The target is a Ruminococcus protein annotated as the substrate-binding protein of a branched-chain amino acid ABC transporter, possibly just one domain of it. The site is a helical surface mixing hydrophobic, polar and charged side chains, and the binder is a 120-residue nanobody.

Target sequence: MAVTDVNVIDGIAFDDDNKTLIMEIYDHLHFEGKFEFDHIVILQDKLNTYLWYIESKQYADIYPDKQFDNFVINIHFRYEITENCKKYINVSNQKLSVLNIKIVSYLNTIDTE

Starting nanobody: QVQLQESGGGLVQPGGSLRLSCTASESTLNINNMGWYRQISGKERELVARINVFIGLTDYSDSVKGRFTITRDNTKNTVYLQMNSLKRGDTAVYYCNALLYGGMGTEDIWGQGTQVTVSS

All structures and binding effects here are computed estimates that experiments would have to confirm. Numbering runs sequentially along each chain, not by an antibody scheme. Every substitution is in the binder and is judged against the reference, the best design so far.

## Trial 1: L57Y

Q: Consider L57Y in CDR2, where leucine rests against target E36, F37 and N84. Does it raise, lower or preserve binding?

A: It lowers predicted binding. Tyrosine keeps those neighbours and hydrogen-bonds to E36, but binder Y101 loses touch with target D45. The new bond may not repay the cost of fitting a larger ring.

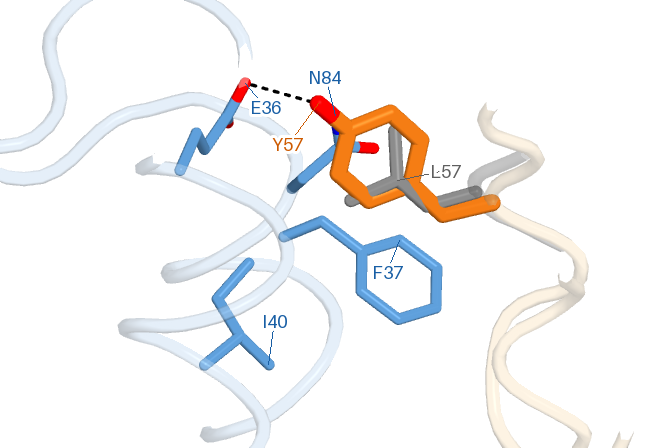
L57Y beside target E36, F37, I40 and N84, with the old side chain gray, the new one orange and target residues blue. Only one of the repeated predictions is pictured each time, with dashes for its possible hydrogen bonds; some don't hold up in repeat predictions, and the text doesn't count them.

## Trial 2: F54N

Q: CDR2's F54 lies against target Y88, V91 and K95. How would a version differing only by F54N compare?

A: Its predicted affinity is comparable, and the reference stays. Asparagine only grazes these residues, so the ring apparently contributes little net benefit.

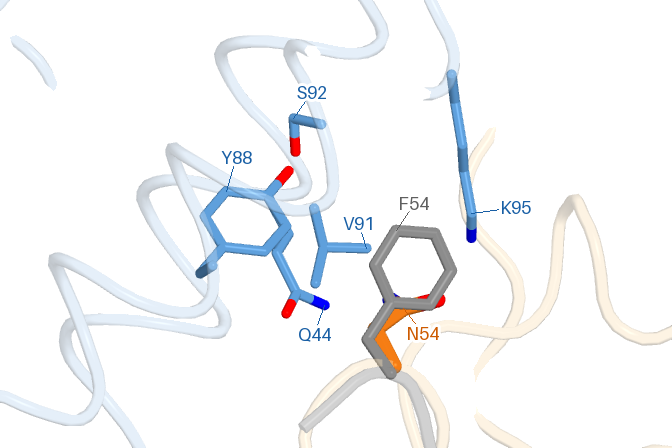
F54N with target Q44, Y88, V91, S92 and K95.

## Trial 3: I55F

Q: CDR2's I55 contacts target N84, K87 and Y88, and its backbone hydrogen-bonds to K87. Does I55F reduce binding?

A: Yes, sharply, in the prediction. No reliable bound arrangement emerges, so poor accommodation of the ring is only a guess.

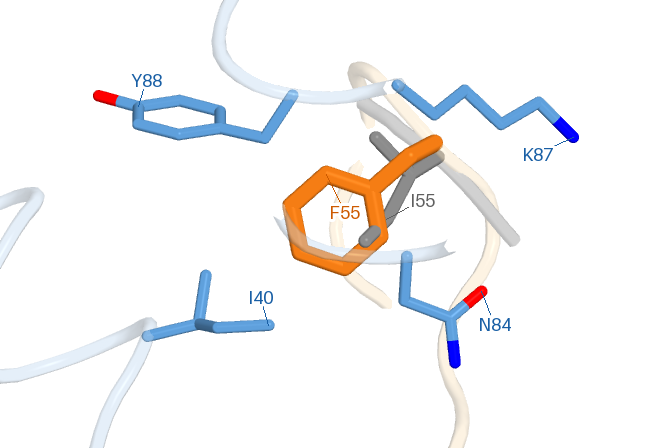
I55F with target I40, N84, K87 and Y88.

## Trial 4: N52L

Q: CDR2's N52 touches target F37 and hydrogen-bonds to Q44. If we introduce N52L, should we expect improvement?

A: Yes, improvement is expected, and this becomes the reference. Leucine meets target F37 and I40, a hydrophobic pair that probably suits it better than an amide. Binder N32 takes over hydrogen bonding to target Q44, while binder I55 loses its backbone bond.

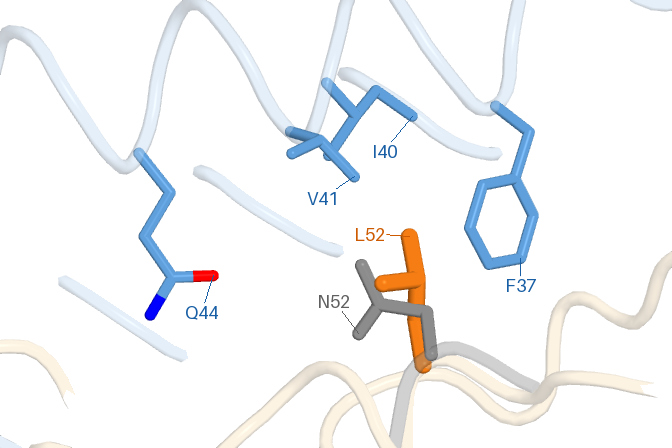
N52L with target F37, I40, V41 and Q44.

## Trial 5: L57I and Y101N

Q: Binder L57 touches target E36, F37 and N84, while CDR3's Y101 lies along target Q44, D45 and N48. What is the outcome of L57I with Y101N?

A: A large predicted reduction. Isoleucine retains only N84. Asparagine forms backbone-mediated hydrogen bonds with D45 and N48 but leaves Q44. Lost packing at either position could be responsible.

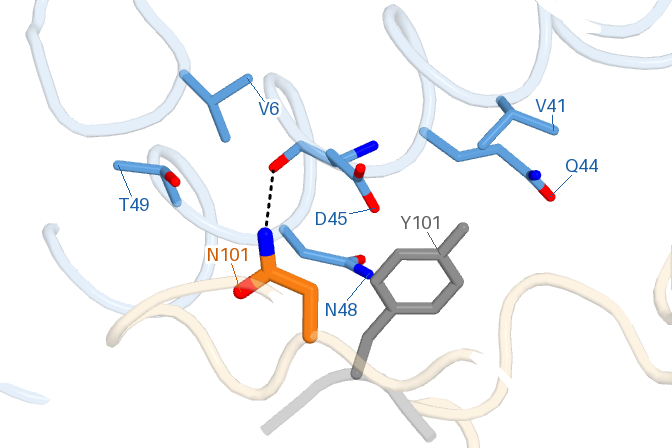
Y101N with target V6, V41, Q44, D45, N48 and T49.

## Trial 6: Y101A

Q: Consider Y101A alone, removing the ring that meets target Q44, D45 and N48. Which way does binding move?

A: Predicted binding falls steeply. Alanine reaches only N48, and binder L29, N32 and N33 also lose contacts. The tyrosine may help seat the neighbouring CDR1 loop.

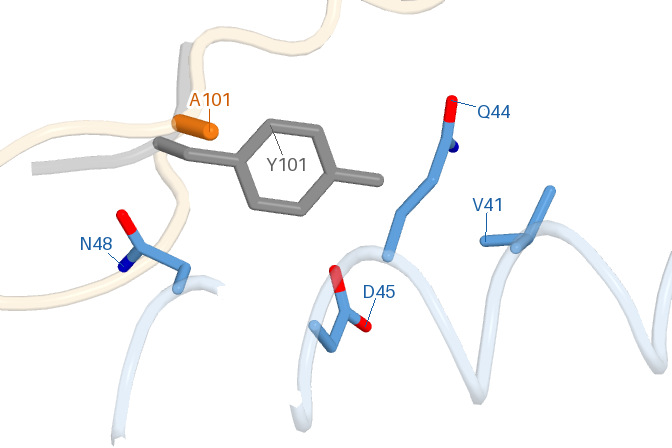
Y101A with target V41, Q44, D45 and N48.

## Trial 7: G103N

Q: CDR3's G103 just brushes target N48 and W52. Imagine the reference with G103N: how does its affinity compare?

A: It is predicted to be roughly unchanged, so glycine stays. Asparagine settles against W52, and binder Y101 gains a hydrogen bond to target D45, neither to any evident benefit.

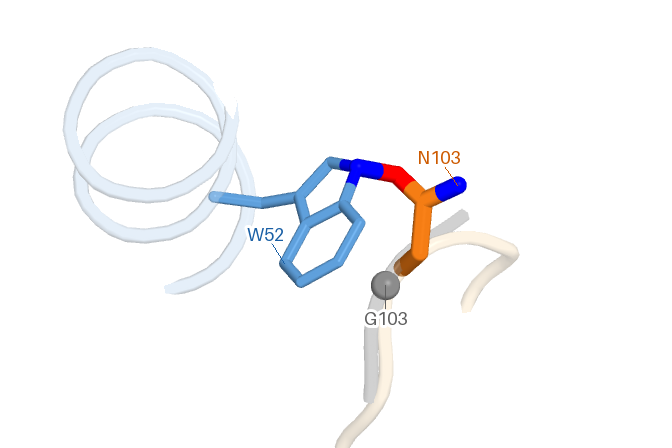
G103N beside target W52.

## Trial 8: I55L and L57Y

Q: Binder I55 meets target N84, K87 and Y88, and binder L57 meets target E36, F37 and N84. Does I55L with L57Y reduce binding?

A: Yes, a large drop is predicted. Leucine loses N84 but gains a backbone hydrogen bond to K87, while tyrosine bonds to E36 and reaches I40. L57Y alone cost less in an earlier background, hinting that isoleucine's shape matters at 55, although this pair cannot establish it.

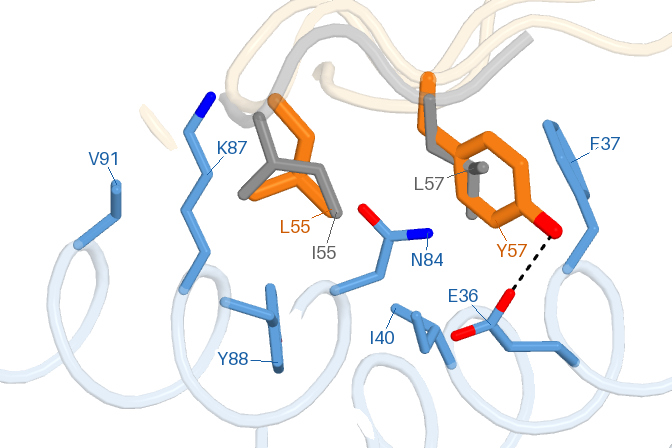
I55L and L57Y with target E36, F37, I40, N84, K87, Y88 and V91.

## Trial 9: N32Q

Q: CDR1's N32 touches and hydrogen-bonds to target Q44. Should we expect N32Q to help?

A: No, expect no meaningful change, and the reference stands. The longer amide bonds to target N48 instead, while binder N33 bonds to Q44. One polar arrangement seems to replace an equivalent one.

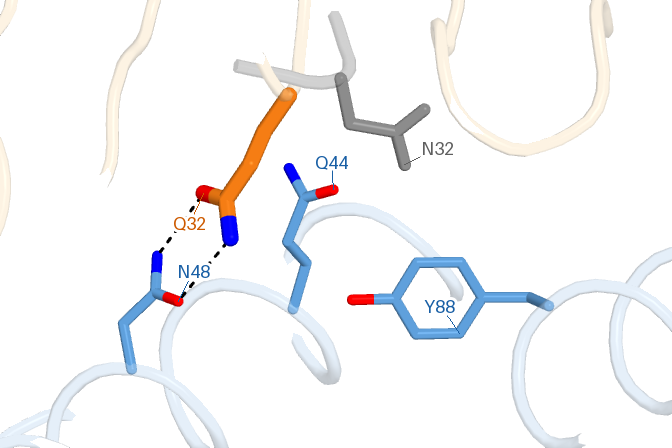
N32Q with target Q44, N48 and Y88.

## Trial 10: I51L and L57D

Q: In CDR2, I51 hardly reaches target F37, while L57 rests on target E36, F37 and N84. What is the outcome of I51L with L57D?

A: A large predicted reduction, with no trustworthy placement of the binder. Aspartate would put negative charge near E36 and remove hydrophobic cover from F37, but I51L may contribute too.

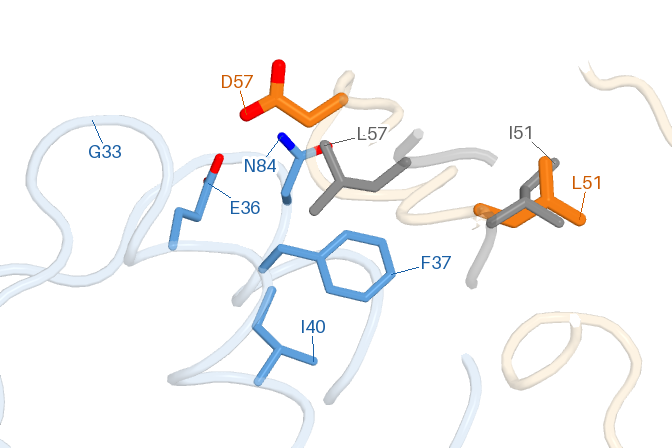
I51L and L57D, overlaid on the earlier design's pose, with target G33, E36, F37, I40 and N84.

## Trial 11: I55R

Q: Consider I55R, replacing the isoleucine against target N84, K87 and Y88. Does binding rise, fall or hold?

A: It falls greatly in the prediction, and the bound geometry is uncertain. Positive charge near K87 could hurt, but neutral phenylalanine also fares badly, suggesting a shared problem of size or shape.

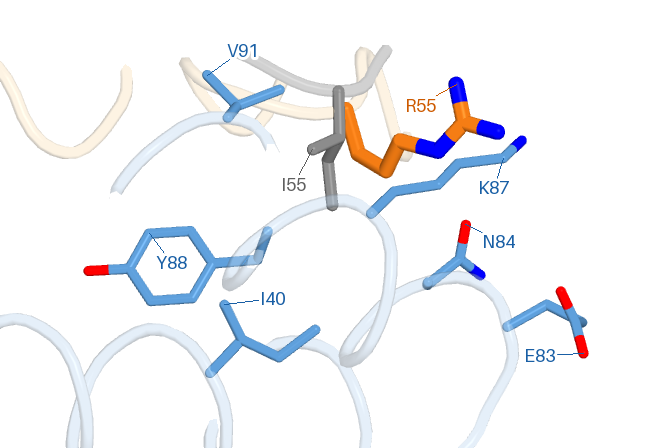
I55R, overlaid on the earlier design's pose, with target I40, E83, N84, K87, Y88 and V91.

## Trial 12: N33L and F54D

Q: CDR1's N33 touches target F37, and binder F54 touches target Y88, V91 and K95. How would a version with N33L and F54D compare?

A: Its predicted affinity is higher, and both substitutions enter the reference. Leucine covers F37 and V41, while aspartate keeps V91 and forms a salt bridge with K95. The backbones of binder L29 and G105 gain hydrogen bonds to target K95 and N48, respectively. Both substitutions look chemically well matched, but their contributions cannot be separated.

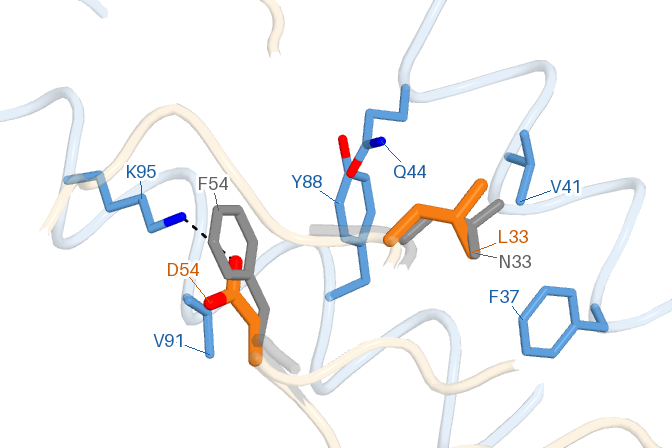
N33L and F54D with target F37, V41, Q44, Y88, V91 and K95.

## Trial 13: Y101F

Q: Binder Y101 now contacts target Q44 and N48. Does Y101F, which removes only the hydroxyl, reduce binding?

A: Yes, predicted binding declines. The ring keeps Q44 but leaves N48 for target L51, S92, K95 and L96. Tyrosine's hydroxyl may favor the original placement along the polar surface.

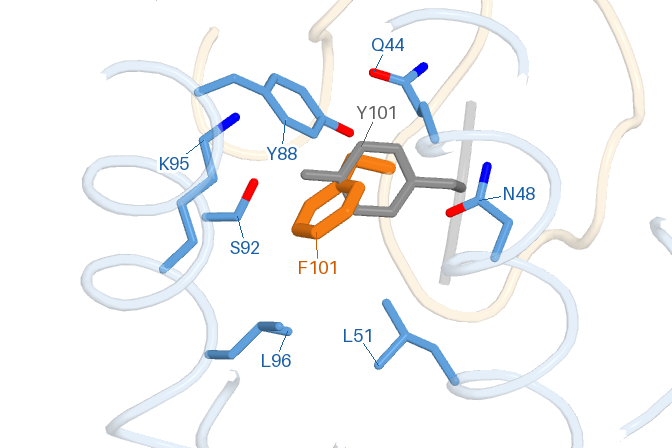
Y101F, with the old binder overlaid on the new pose, among target Q44, N48, L51, Y88, S92, K95 and L96.

## Trial 14: L33V and T58S

Q: Binder L33 covers target F37 and V41, while CDR2's T58 only skims F37. Should we expect improvement from L33V with T58S?

A: No, expect a decline. Valine loses V41, serine remains marginal, and binder L29 and N32 lose hydrogen bonds. Valine's shorter reach is a plausible cause, though T58S cannot be excluded.

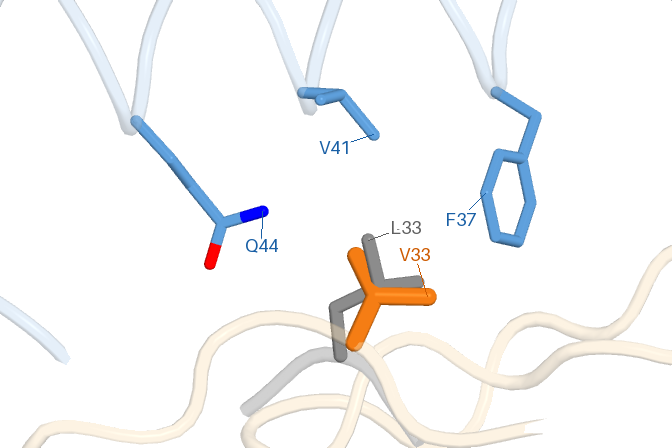
L33V with target F37, V41 and Q44.

## Trial 15: L29I

Q: CDR1's L29 leans on target K95 and hydrogen-bonds to it through the backbone. What is the outcome of L29I?

A: No meaningful predicted shift, so leucine stays. Isoleucine preserves both interactions, which apparently depend little on where the side chain branches.

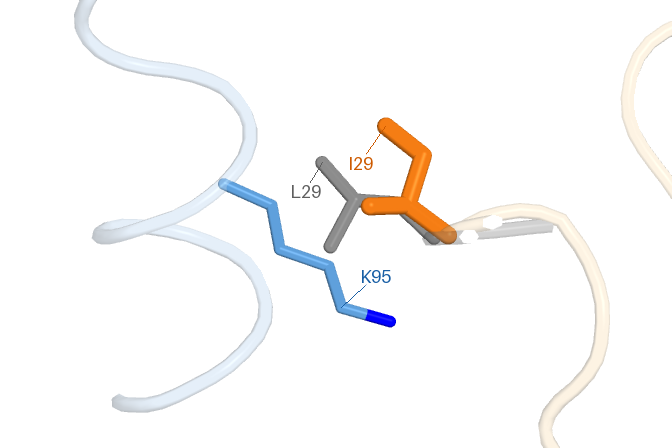
L29I beside target K95.

## Trial 16: L52F

Q: Consider L52F, where the binder's leucine sits against target F37 and I40. Does it raise, lower or preserve binding?

A: It lowers predicted binding. Phenylalanine also reaches target V41 and Y88, but binder G105 loses its bond to target N48, and binder K65 approaches the like-charged target K34. The larger ring may nudge the whole nanobody out of position.

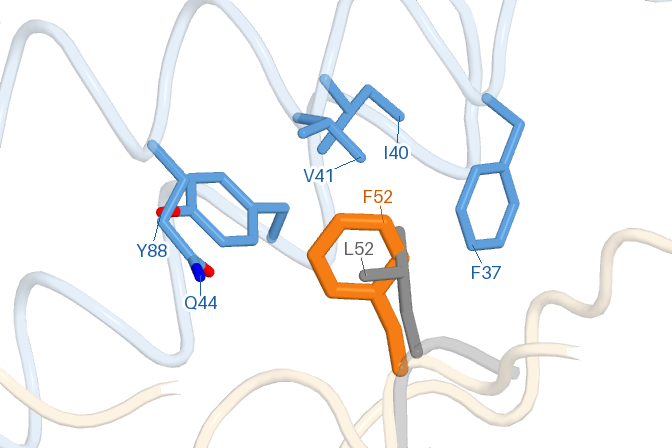
L52F with target F37, I40, V41, Q44 and Y88.

## What the target wants

The best design comes from trial 12 and carries N33L, N52L and F54D. It is predicted to bind far better than the starting nanobody, with a confidently modelled interface.

Final nanobody: QVQLQESGGGLVQPGGSLRLSCTASESTLNINLMGWYRQISGKERELVARILVDIGLTDYSDSVKGRFTITRDNTKNTVYLQMNSLKRGDTAVYYCNALLYGGMGTEDIWGQGTQVTVSS

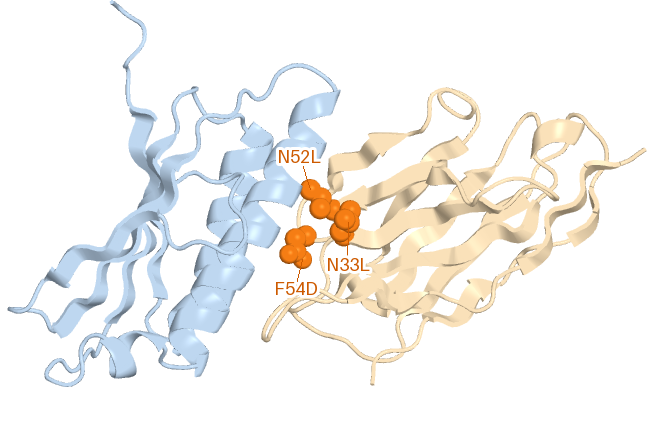
The final complex, with the target pale blue, the binder pale orange and side chains that differ from the start as orange spheres.

The predictions favor medium-sized aliphatic side chains around target F37, I40 and V41. Leucine at binder 52 beats both asparagine and phenylalanine, and leucines at 33 and 57 complete the cover, though the evidence for 33 comes from paired substitutions. They also favor isoleucine at 55, against target N84, K87 and Y88, and tyrosine at 101, along target Q44 and N48.

Around this core, the modelled binder matches charges: D54 with target K95, R50 with target D38, and D59 with target K34, although the last two pairings go untested. Binder N32 hydrogen-bonds to target Q44, and the CDR3 backbone to target N48. Binder positions 29, 32 and 103 tolerate the modest changes tried.

The predictions disfavor aromatic rings at binder 52, 55 and 57, arginine at 55, and trimming Y101, even by its hydroxyl. Additional contacts do not guarantee a gain here, and side-chain fit appears to matter more.